# Shaping a nanobody against a DUF3124 domain-containing protein from Thiothrix

Target, the Thiothrix DUF3124 domain-containing protein: MKNNKRFALIFATWLASLPVQAETTRLDDSASVRSVVEASSVSDEQGVPLADSYDARFMVLKFGSVQYRLATAAYKGQTAKIYYVIPAVIEGLQNPNALTVNWKGNSLFAEGEGHAGDRKLVWSGTVTEDWMQDEVELEMQVELAQLRLREGQRFGFESYFEIETNE

Starting nanobody, numbered sequentially along the chain: QVQLVESGGGLVQAGGSLRLSCAASGRSDNALWMGWFRQAPGKEREFVAVVFWFLPATDYAHSVKGRFTISRDNAKNTVYLQMNSLKPEDTAVYYCAVRFVDEEYGLKTYWGQGTQVTVSS

Computed backbone of the complex, before any changes:
């Protein structure tokens, strides 16, 4: 008695899954509070008022709460990541590492720290709103020896947001 | 390298007002702040008021806040101290100062010669 069992050849085609292409776009923040934000205090690294500090190496600028309002209607239903971006080139600053920015969101944005040129994750999830907004507490620390400012030149910069989608 | 010219001091009755001015010459770049300090007889020099040159920011000693106002002339390296509601405790020599960010020394402060303010009761 010969048992002839035919093995069916199952061709498992490995479909190479293509990586999901992430797209990064600058978010429209035009509804946010704009322009130079006034510092509520200027101190040294020990919290002493800067004018009263004999040997300050850093100035610490506290800005209080800054309102951001991001237009997100175009991304509703998408899984996304939102990044806070500090410009790489800041007029009057010789070294990007001489600036440290600390931020703390009130409701949406994760707190964080970065230097000039940094891009930091502040939110991830599924976009459900036409507008995403938060009040962000801002602080900056600047190494004084790295400042090179002409008379009348203001020190400042505009951070911005980027959105990265997985769809 | 930097000269500070102060003016506006004098004798005034309590409750009165004075306006001090200070002009800096010789250097204008990398100025951090310009402001006023004071020294009463037998006491250490103390901070009074400052304006920052590259920020829209001012600062005051607690003892003068609400009574004194510092301002600047953006076209000149000049600051003014408006002193209102003067008290005998405000009697001192008032010194102008400017502080620069210096590439070689980090921070460098220049001082004026001072102007006397006397507040009689």
């Amino acid at each position: 008695m010969k048992n002839n069992k035919r093995f069916a050849l199952i061709f498992a085609t490995w479909l190479a899954s293509l990586p999901v292409q992430a797209e990064t776009t600058r978010l429209d923040d035009s509804a946010s509070v704009r322009s130079v934000v006034e510092a509520s205090s200027v101190s040294d690294e020990q919290g002493v008022p800067l004018a009263d500090s004999y040997d300050a190496r850093f100035m610490v600028l506290k800005f209080g709460s800054v309102q951001y309002r991001l237009a997100t209607a175009a991304y509703k239903g998408q899984t996304a990541k939102i990044y806070y971006v500090i410009p790489a080139v800041i007029e009057g600053l010789q070294n990007p590492n001489a600036l440290t920015v600390n931020w703390k969101g009130n409701s949406l944005f994760a707190e964080g720290e970065g230097h000039a040129g940094d891009r930091k994750l502040v939110w991830s999830g599924t976009v459900t709103e036409d507008w995403m907004q938060d009040e962000v507490e801002l602080e900056m620390q600047v190494e004084l020896a790295q400042l090179r400012l002409r008379e009348g030149q203001r020190f400042g910069f505009e951070s911005y947001f980027e959105i990265e989608t997985n769809e | 390298q930097v000269q500070l010219v102060e003016s506006g001091g004098g004798l005034v009755q309590a409750g009165g007002s004075l306006r001090l001015s200070c002009a800096a010459s010789g250097r204008s770049d990398n100025a951090l702040w310009m402001g006023w300090f004071r020294q009463a007889p037998g006491k250490e020099r103390e901070f009074v008021a400052v304006v920052f040159w590259f920020l829209p920011a001012t600062d005051y000693a607690h003892s003068v806040k609400g009574r004194f106002t510092i301002s600047r002339d953006n076209a000149k390296n000049t600051v003014y101290l408006q002193m209102n509601s003067l008290k005998p405790e405000d009697t001192a020599v008032y010194y102008c100062a400017v502080r620069f960010v210096d590439e070689e020394y980090g921070l460098k402060t220049y001082w004026g010669q001072g102007t006397q303010v006397t507040v009689s009761s």

All structures and binding effects here are inferred by computation, not observed in experiments.

## 1. Asp59Leu and Glu103Leu

The mutant carrying Asp59Leu in CDR2 and Glu103Leu in CDR3 ranked worse than the starting nanobody, which remained the working design. Leu59 settled against target Val42, which the aspartate had only grazed. Leu103 still lay against target Arg148 but could not form glutamate's salt bridge. That loss may have mattered, although the two replacements were not separated.

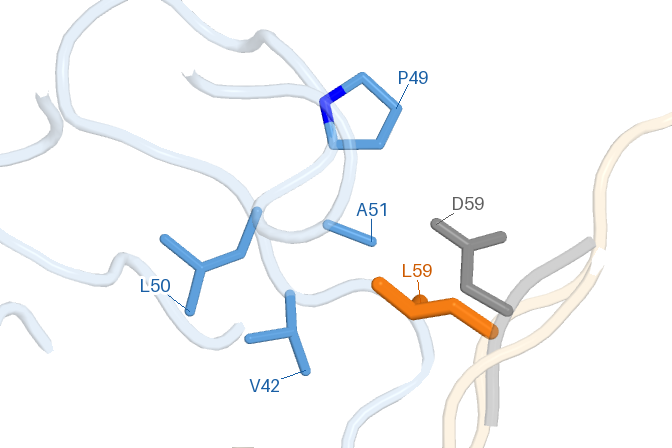
Asp59Leu near target Val42 and Pro49, with the old side chain gray, the new one orange and target residues blue. Each close-up shows one of several predicted models, with close polar atoms joined by dashes; the text counts only contacts that most of the models share.

## 2. Trp33Tyr, Phe52Ala, Leu55Met and Asp59Leu

Combining Trp33Tyr in CDR1 with Phe52Ala, Leu55Met and Asp59Leu in CDR2 gave a mutant that ranked far worse. In the working design, Trp33 met target Ala51, Phe52 covered Val42 and Leu50, and Leu55 touched Leu61. The mutant could not be placed reliably on the target. Shrinking Phe52 to alanine may have left a hydrophobic gap, but any of the replacements could have contributed.

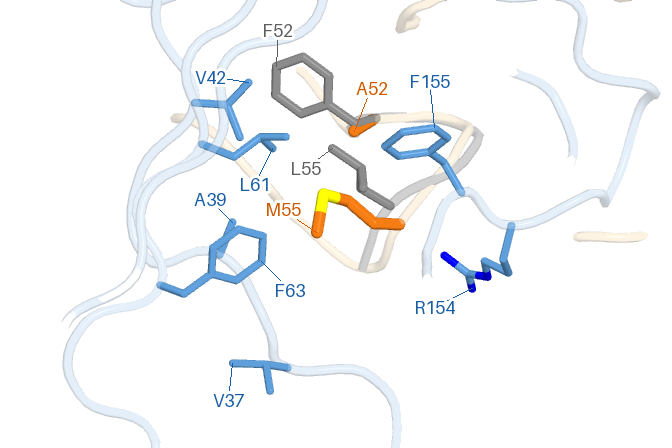
Leu55Met and Phe52Ala, overlaid on the earlier design's pose, near target Val42, Leu61 and Arg154.

## 3. Arg99Pro and Leu107Phe

With Arg99Pro and Leu107Phe, both in CDR3, the ranking was far worse. Arg99 had hydrogen-bonded to the backbone of target Ser53 and Tyr54, while Leu107 rested on Ala56 and Leu144. No dependable binding arrangement emerged. Proline may have distorted the loop, or phenylalanine may have been too bulky.

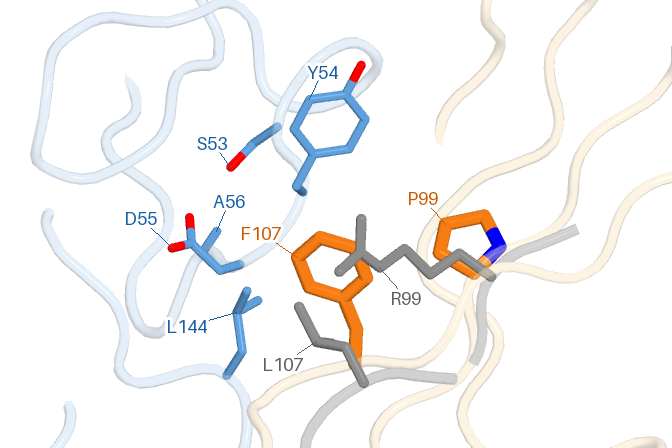
Leu107Phe and Arg99Pro beside target Ser53, Tyr54, Ala56 and Leu144.

## 4. Arg99Ile

On its own, Arg99Ile ranked worse. Isoleucine's side chain cannot make arginine's hydrogen bonds to the target backbone, and its branched shape may have fitted poorly at the base of CDR3. The mutant's placement was too uncertain to establish the cause.

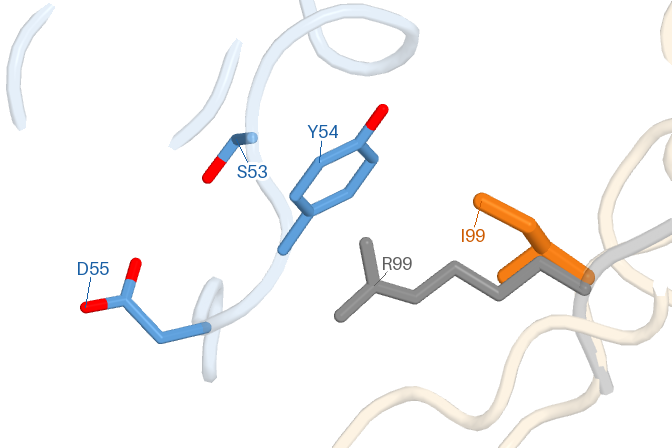
Arg99Ile beside target Ser53, Tyr54 and Asp55.

## 5. Phe52Tyr and Glu103Leu

Pairing Phe52Tyr with Glu103Leu left the ranking about the same, and neither was kept. Tyrosine covered target Val42 and Leu50 as phenylalanine had. The salt bridge to target Arg148 disappeared again, so it seemed dispensable here, perhaps offset by a new contact between binder Val101 and target Leu144.

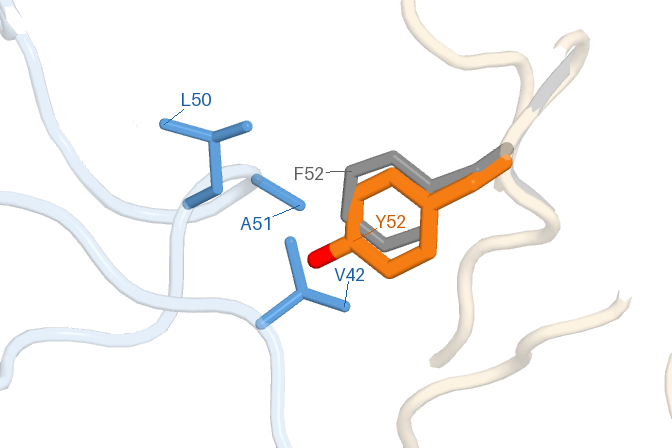
Phe52Tyr near target Val42, Leu50 and Ala51.

## 6. Leu55Ile and Arg99Gly

Leu55Ile together with Arg99Gly ranked better, and this mutant became the working design. Ile55 still touched target Leu61 but lacked the earlier backbone hydrogen bond to Arg154. Gly99 made no lasting contact with the target, and binder Leu32 left target Leu50.

These losses do not explain the gain, which cannot be assigned to either replacement. Arginine's hydrogen bonds were evidently not essential, so the trouble with isoleucine at 99 may have been shape. Glycine may have given CDR3 more freedom to settle.

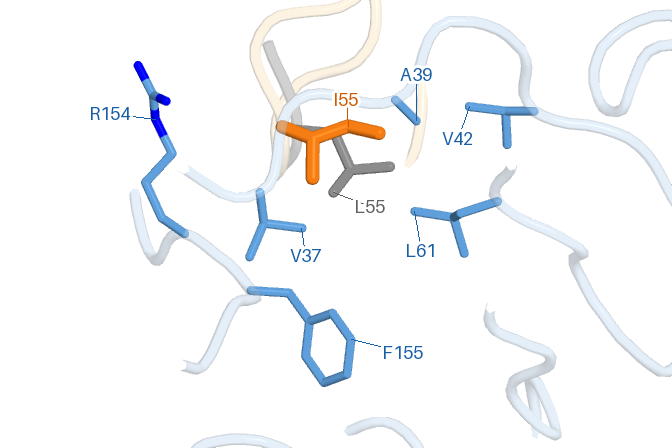
Leu55Ile among target Val37, Leu61, Arg154 and Phe155.

## 7. Asn30Phe, Phe54Tyr, Glu103Asp and Leu107Arg

A mutant with Asn30Phe in CDR1, Phe54Tyr in CDR2, and Glu103Asp and Leu107Arg in CDR3 ranked far worse. Asn30 had hydrogen-bonded to the backbone of target Leu149, Phe54 had nestled among Met59, Leu149 and Phe155, and Glu103 had paired with Arg148. Arg107 put a charge where leucine had met the nonpolar target residues Ala56 and Leu144. The model found no convincing placement, and no single replacement could be blamed.

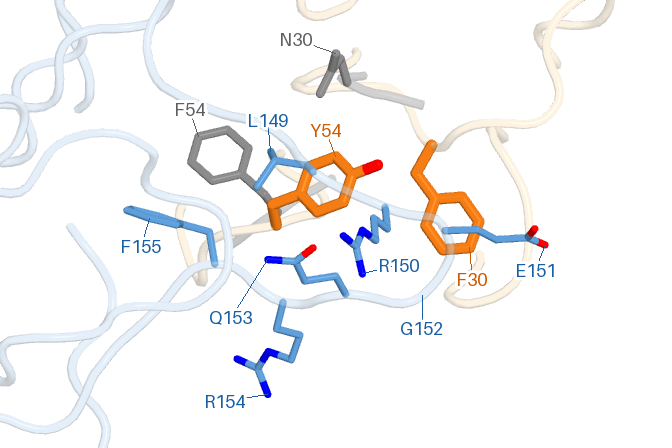
Phe54Tyr and Asn30Phe beside the target segment from Leu149 to Phe155.

## 8. Phe52Tyr and Phe54Tyr

The double replacement Phe52Tyr and Phe54Tyr ranked worse. Tyr52 preserved the contacts with target Val42 and Leu50. Tyr54 kept its main-chain hydrogen bond to target Phe155 but no longer nestled against Met59 or Phe155, lying instead on Leu147 and Leu149. Binder Asn30 also lost a hydrogen bond to target Leu149. Since Tyr52 had appeared in a neutral mutant, the likelier problem was the hydroxyl at 54 in a hydrophobic site.

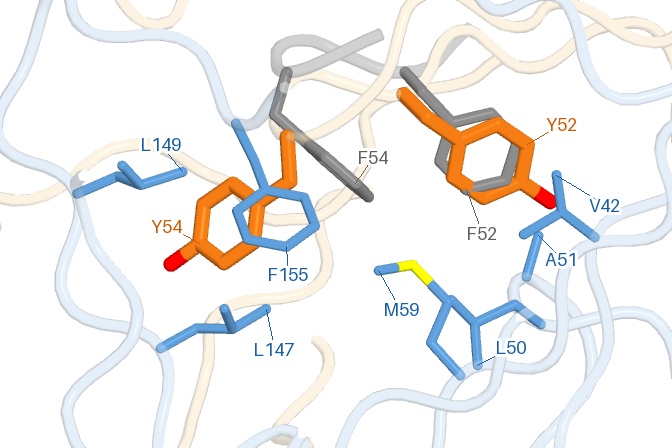
Phe54Tyr and Phe52Tyr with target Val42, Leu50, Met59, Leu149 and Phe155.

## 9. Asp29Phe and Asn30Leu

Introducing Asp29Phe and Asn30Leu into CDR1 produced a worse ranking. Position 29 only brushed the target before and after. Leu30 leaned on target Arg150 but gave up asparagine's hydrogen bonding to the Leu149 backbone. Exposed backbone favors a polar partner, so this exchange was a plausible, though not isolated, cause.

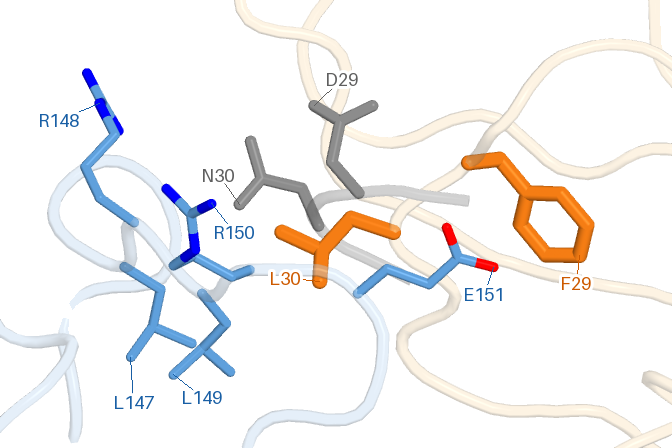
Asn30Leu and Asp29Phe beside target Leu149, Arg150 and Glu151.

## 10. Val101Ala

Val101Ala in CDR3 ranked better and was carried into the working design. Valine had only skimmed target Leu144, Ala145 and Leu147, whereas alanine sat snugly against both leucines. Binder Asn30 also gained a hydrogen bond to the backbone of target Leu147. The smaller side chain probably let the binder approach more closely.

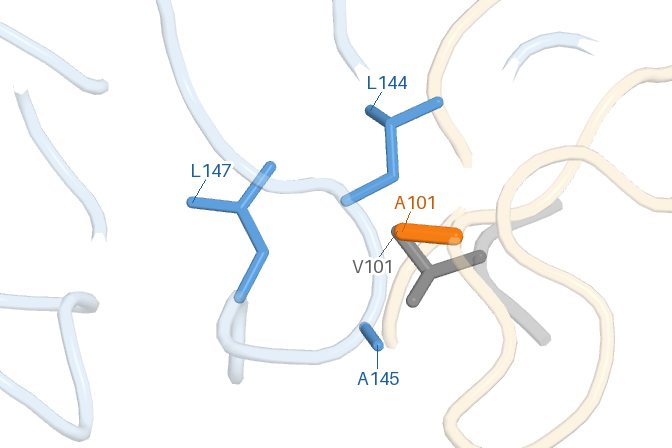
Val101Ala facing target Leu144, Ala145 and Leu147.

## 11. Trp33Phe

Trp33Phe made no real difference to the ranking, so the working design kept tryptophan. Both rings rested on target Leu50 and Ala51, suggesting that the smaller one was enough to cover this nonpolar patch.

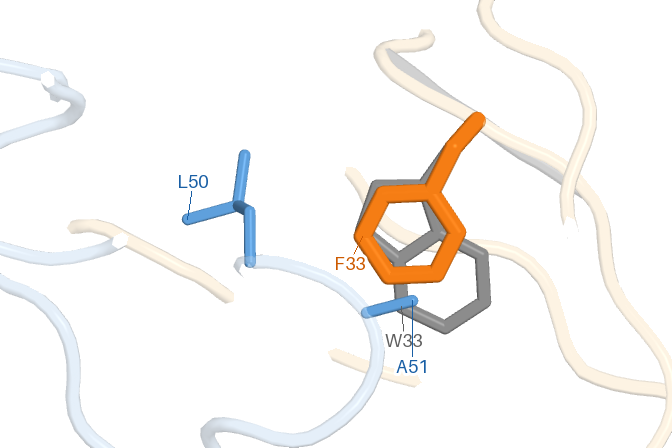
Trp33Phe against target Leu50 and Ala51.

## 12. Tyr105Thr

The Tyr105Thr mutant, altered in CDR3, ranked about level and was set aside. Both side chains only grazed target Ala56 and Arg57, so the ring probably had little to contribute.

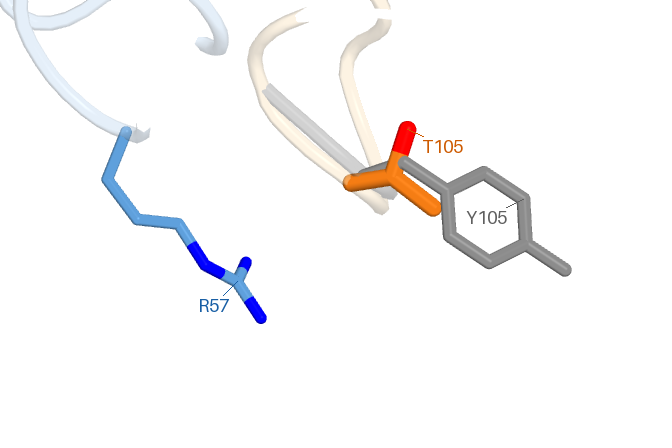
Tyr105Thr near target Arg57.

## 13. Phe52Leu

After Phe52Leu the ranking was essentially unchanged, and the replacement was not adopted. Leucine kept the contact with target Val42 and added Ala39. Binder Leu32 reached target Leu144 and binder Ile55 reached Val37, while framework Phe47 lost touch with target Ala51. An aliphatic side chain apparently served as well as a ring.

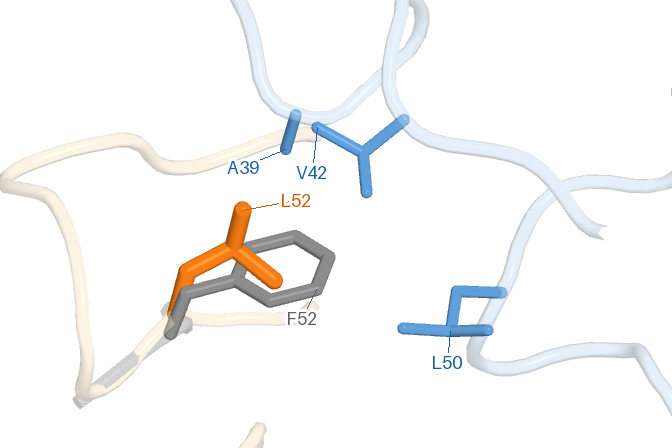
Phe52Leu among target Ala39, Val42 and Leu50.

## 14. Pro56Gly

Pro56Gly in CDR2 ranked much the same and was not retained. Glycine gave up most of proline's contact with target Arg154, while neighboring binder Ile55 gained a backbone hydrogen bond to that arginine. The two effects may have canceled.

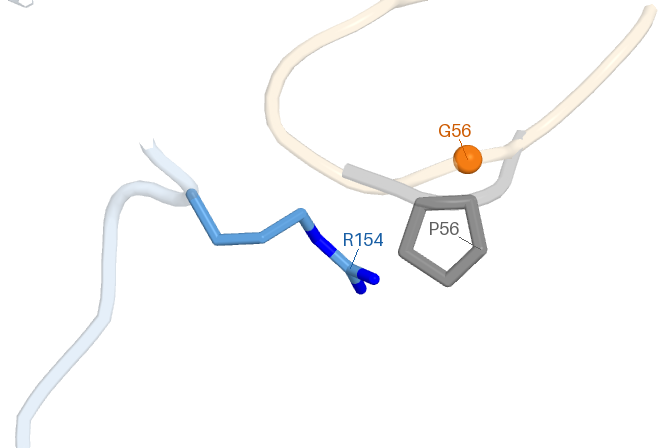
Pro56Gly beside target Arg154.

## 15. Asp59His

Asp59His also left the ranking, and the working design, where they stood. Aspartate had lain against target Ala39 and Ser40, and histidine lay against Ser41 instead. One contact with this loop seemed as useful as another.

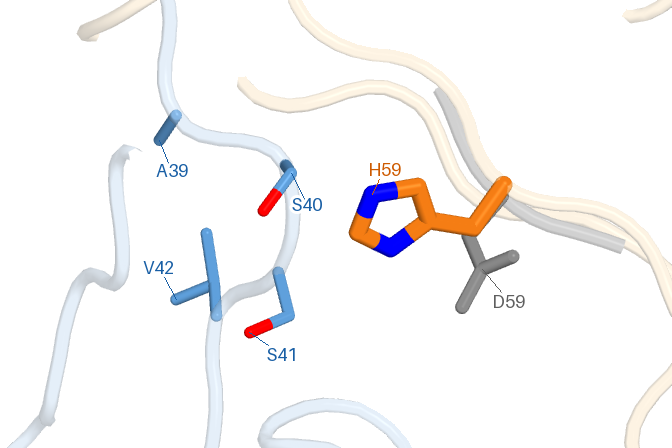
Asp59His along target Ala39, Ser40 and Ser41.

## 16. Ala31Thr, Trp33Phe, Phe52Leu and Ala57Ser

The mutant combining Ala31Thr and Trp33Phe in CDR1 with Phe52Leu and Ala57Ser in CDR2 ranked better and became the working design. Position 31 made no persistent target contact before or after, and Phe33 and Leu52 behaved as they had singly. Ser57 kept alanine's contact with target Ala39 and added hydrogen bonds to Glu38 and the Ala39 backbone. Elsewhere, binder Ser28 lost its hydrogen bond to target Glu151.

Because Phe33 and Leu52 had each been neutral, serine's hydroxyl was the most plausible source of the gain. It was never tested alone, however, so Thr31 or a combined effect could also have helped.

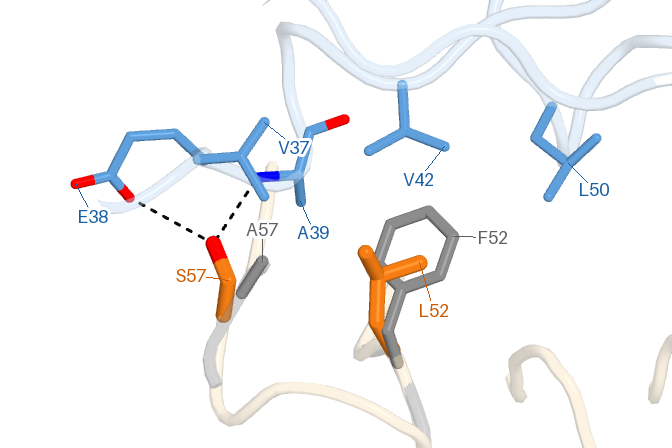
Ala57Ser and Phe52Leu near target Glu38, Ala39 and Val42.

## 17. Tyr105Glu

Tyr105Glu ranked on a par with the working design and was left out. Glutamate might have paired with target Arg57, but like tyrosine it only brushed Ala56 and Arg57. A nearby opposite charge did not guarantee a salt bridge.

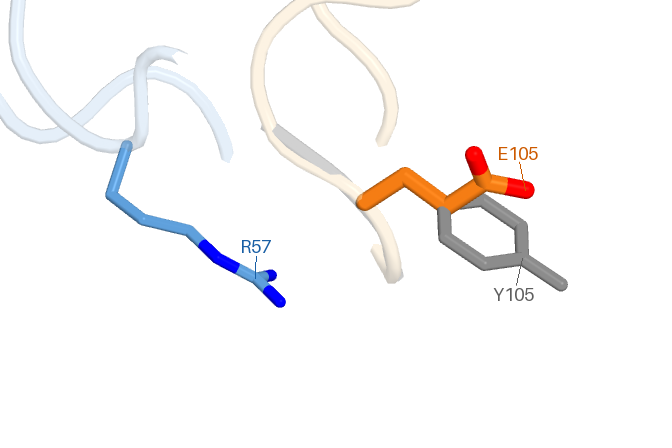
Tyr105Glu near target Arg57.

## The resulting design and what the target favors

Mutant 16 was the best overall, ranking far better than the start with a confidently predicted interface. It carried Ala31Thr, Trp33Phe, Phe52Leu, Leu55Ile, Ala57Ser, Arg99Gly and Val101Ala.

Final sequence: QVQLVESGGGLVQAGGSLRLSCAASGRSDNTLFMGWFRQAPGKEREFVAVVLWFIPSTDYAHSVKGRFTISRDNAKNTVYLQMNSLKPEDTAVYYCAVGFADEEYGLKTYWGQGTQVTVSS

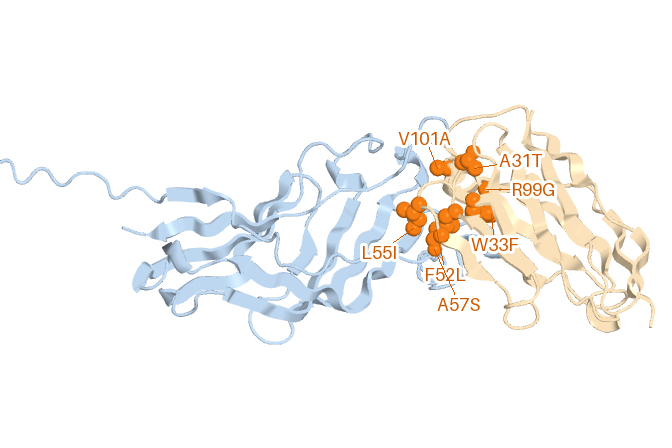
The final complex, with the target pale blue, the binder pale orange and side chains that differ from the start as orange spheres.

The predictions favor a hydrophobic center on the binder: phenylalanine at 54 against target Met59 and Phe155, an aromatic ring at 33 over Leu50 and Ala51, and leucine or a ring at 52 against Val42. Binder Ile55 on target Val37, Leu32 on Leu144, and Leu107 on Ser53 and Ala56 extend that surface. In CDR3, they favor alanine at 101 against target Leu144 and Leu147 and, less certainly, glycine at 99.

Around this center, they favor polar side chains that reach the target backbone: Asn30 for target Leu147 and Leu149, and probably Ser57 for Ala39, with a further bond to Glu38. Binder Glu103 pairs with target Arg148 but may be replaceable, and positions 56, 59 and 105 look tolerant.

The predictions argue against isoleucine at 99. Proline at 99, tyrosine at 54, alanine at 52, a hydrophobic residue at 30, and phenylalanine or arginine at 107 also look best avoided, although each was seen only alongside other replacements.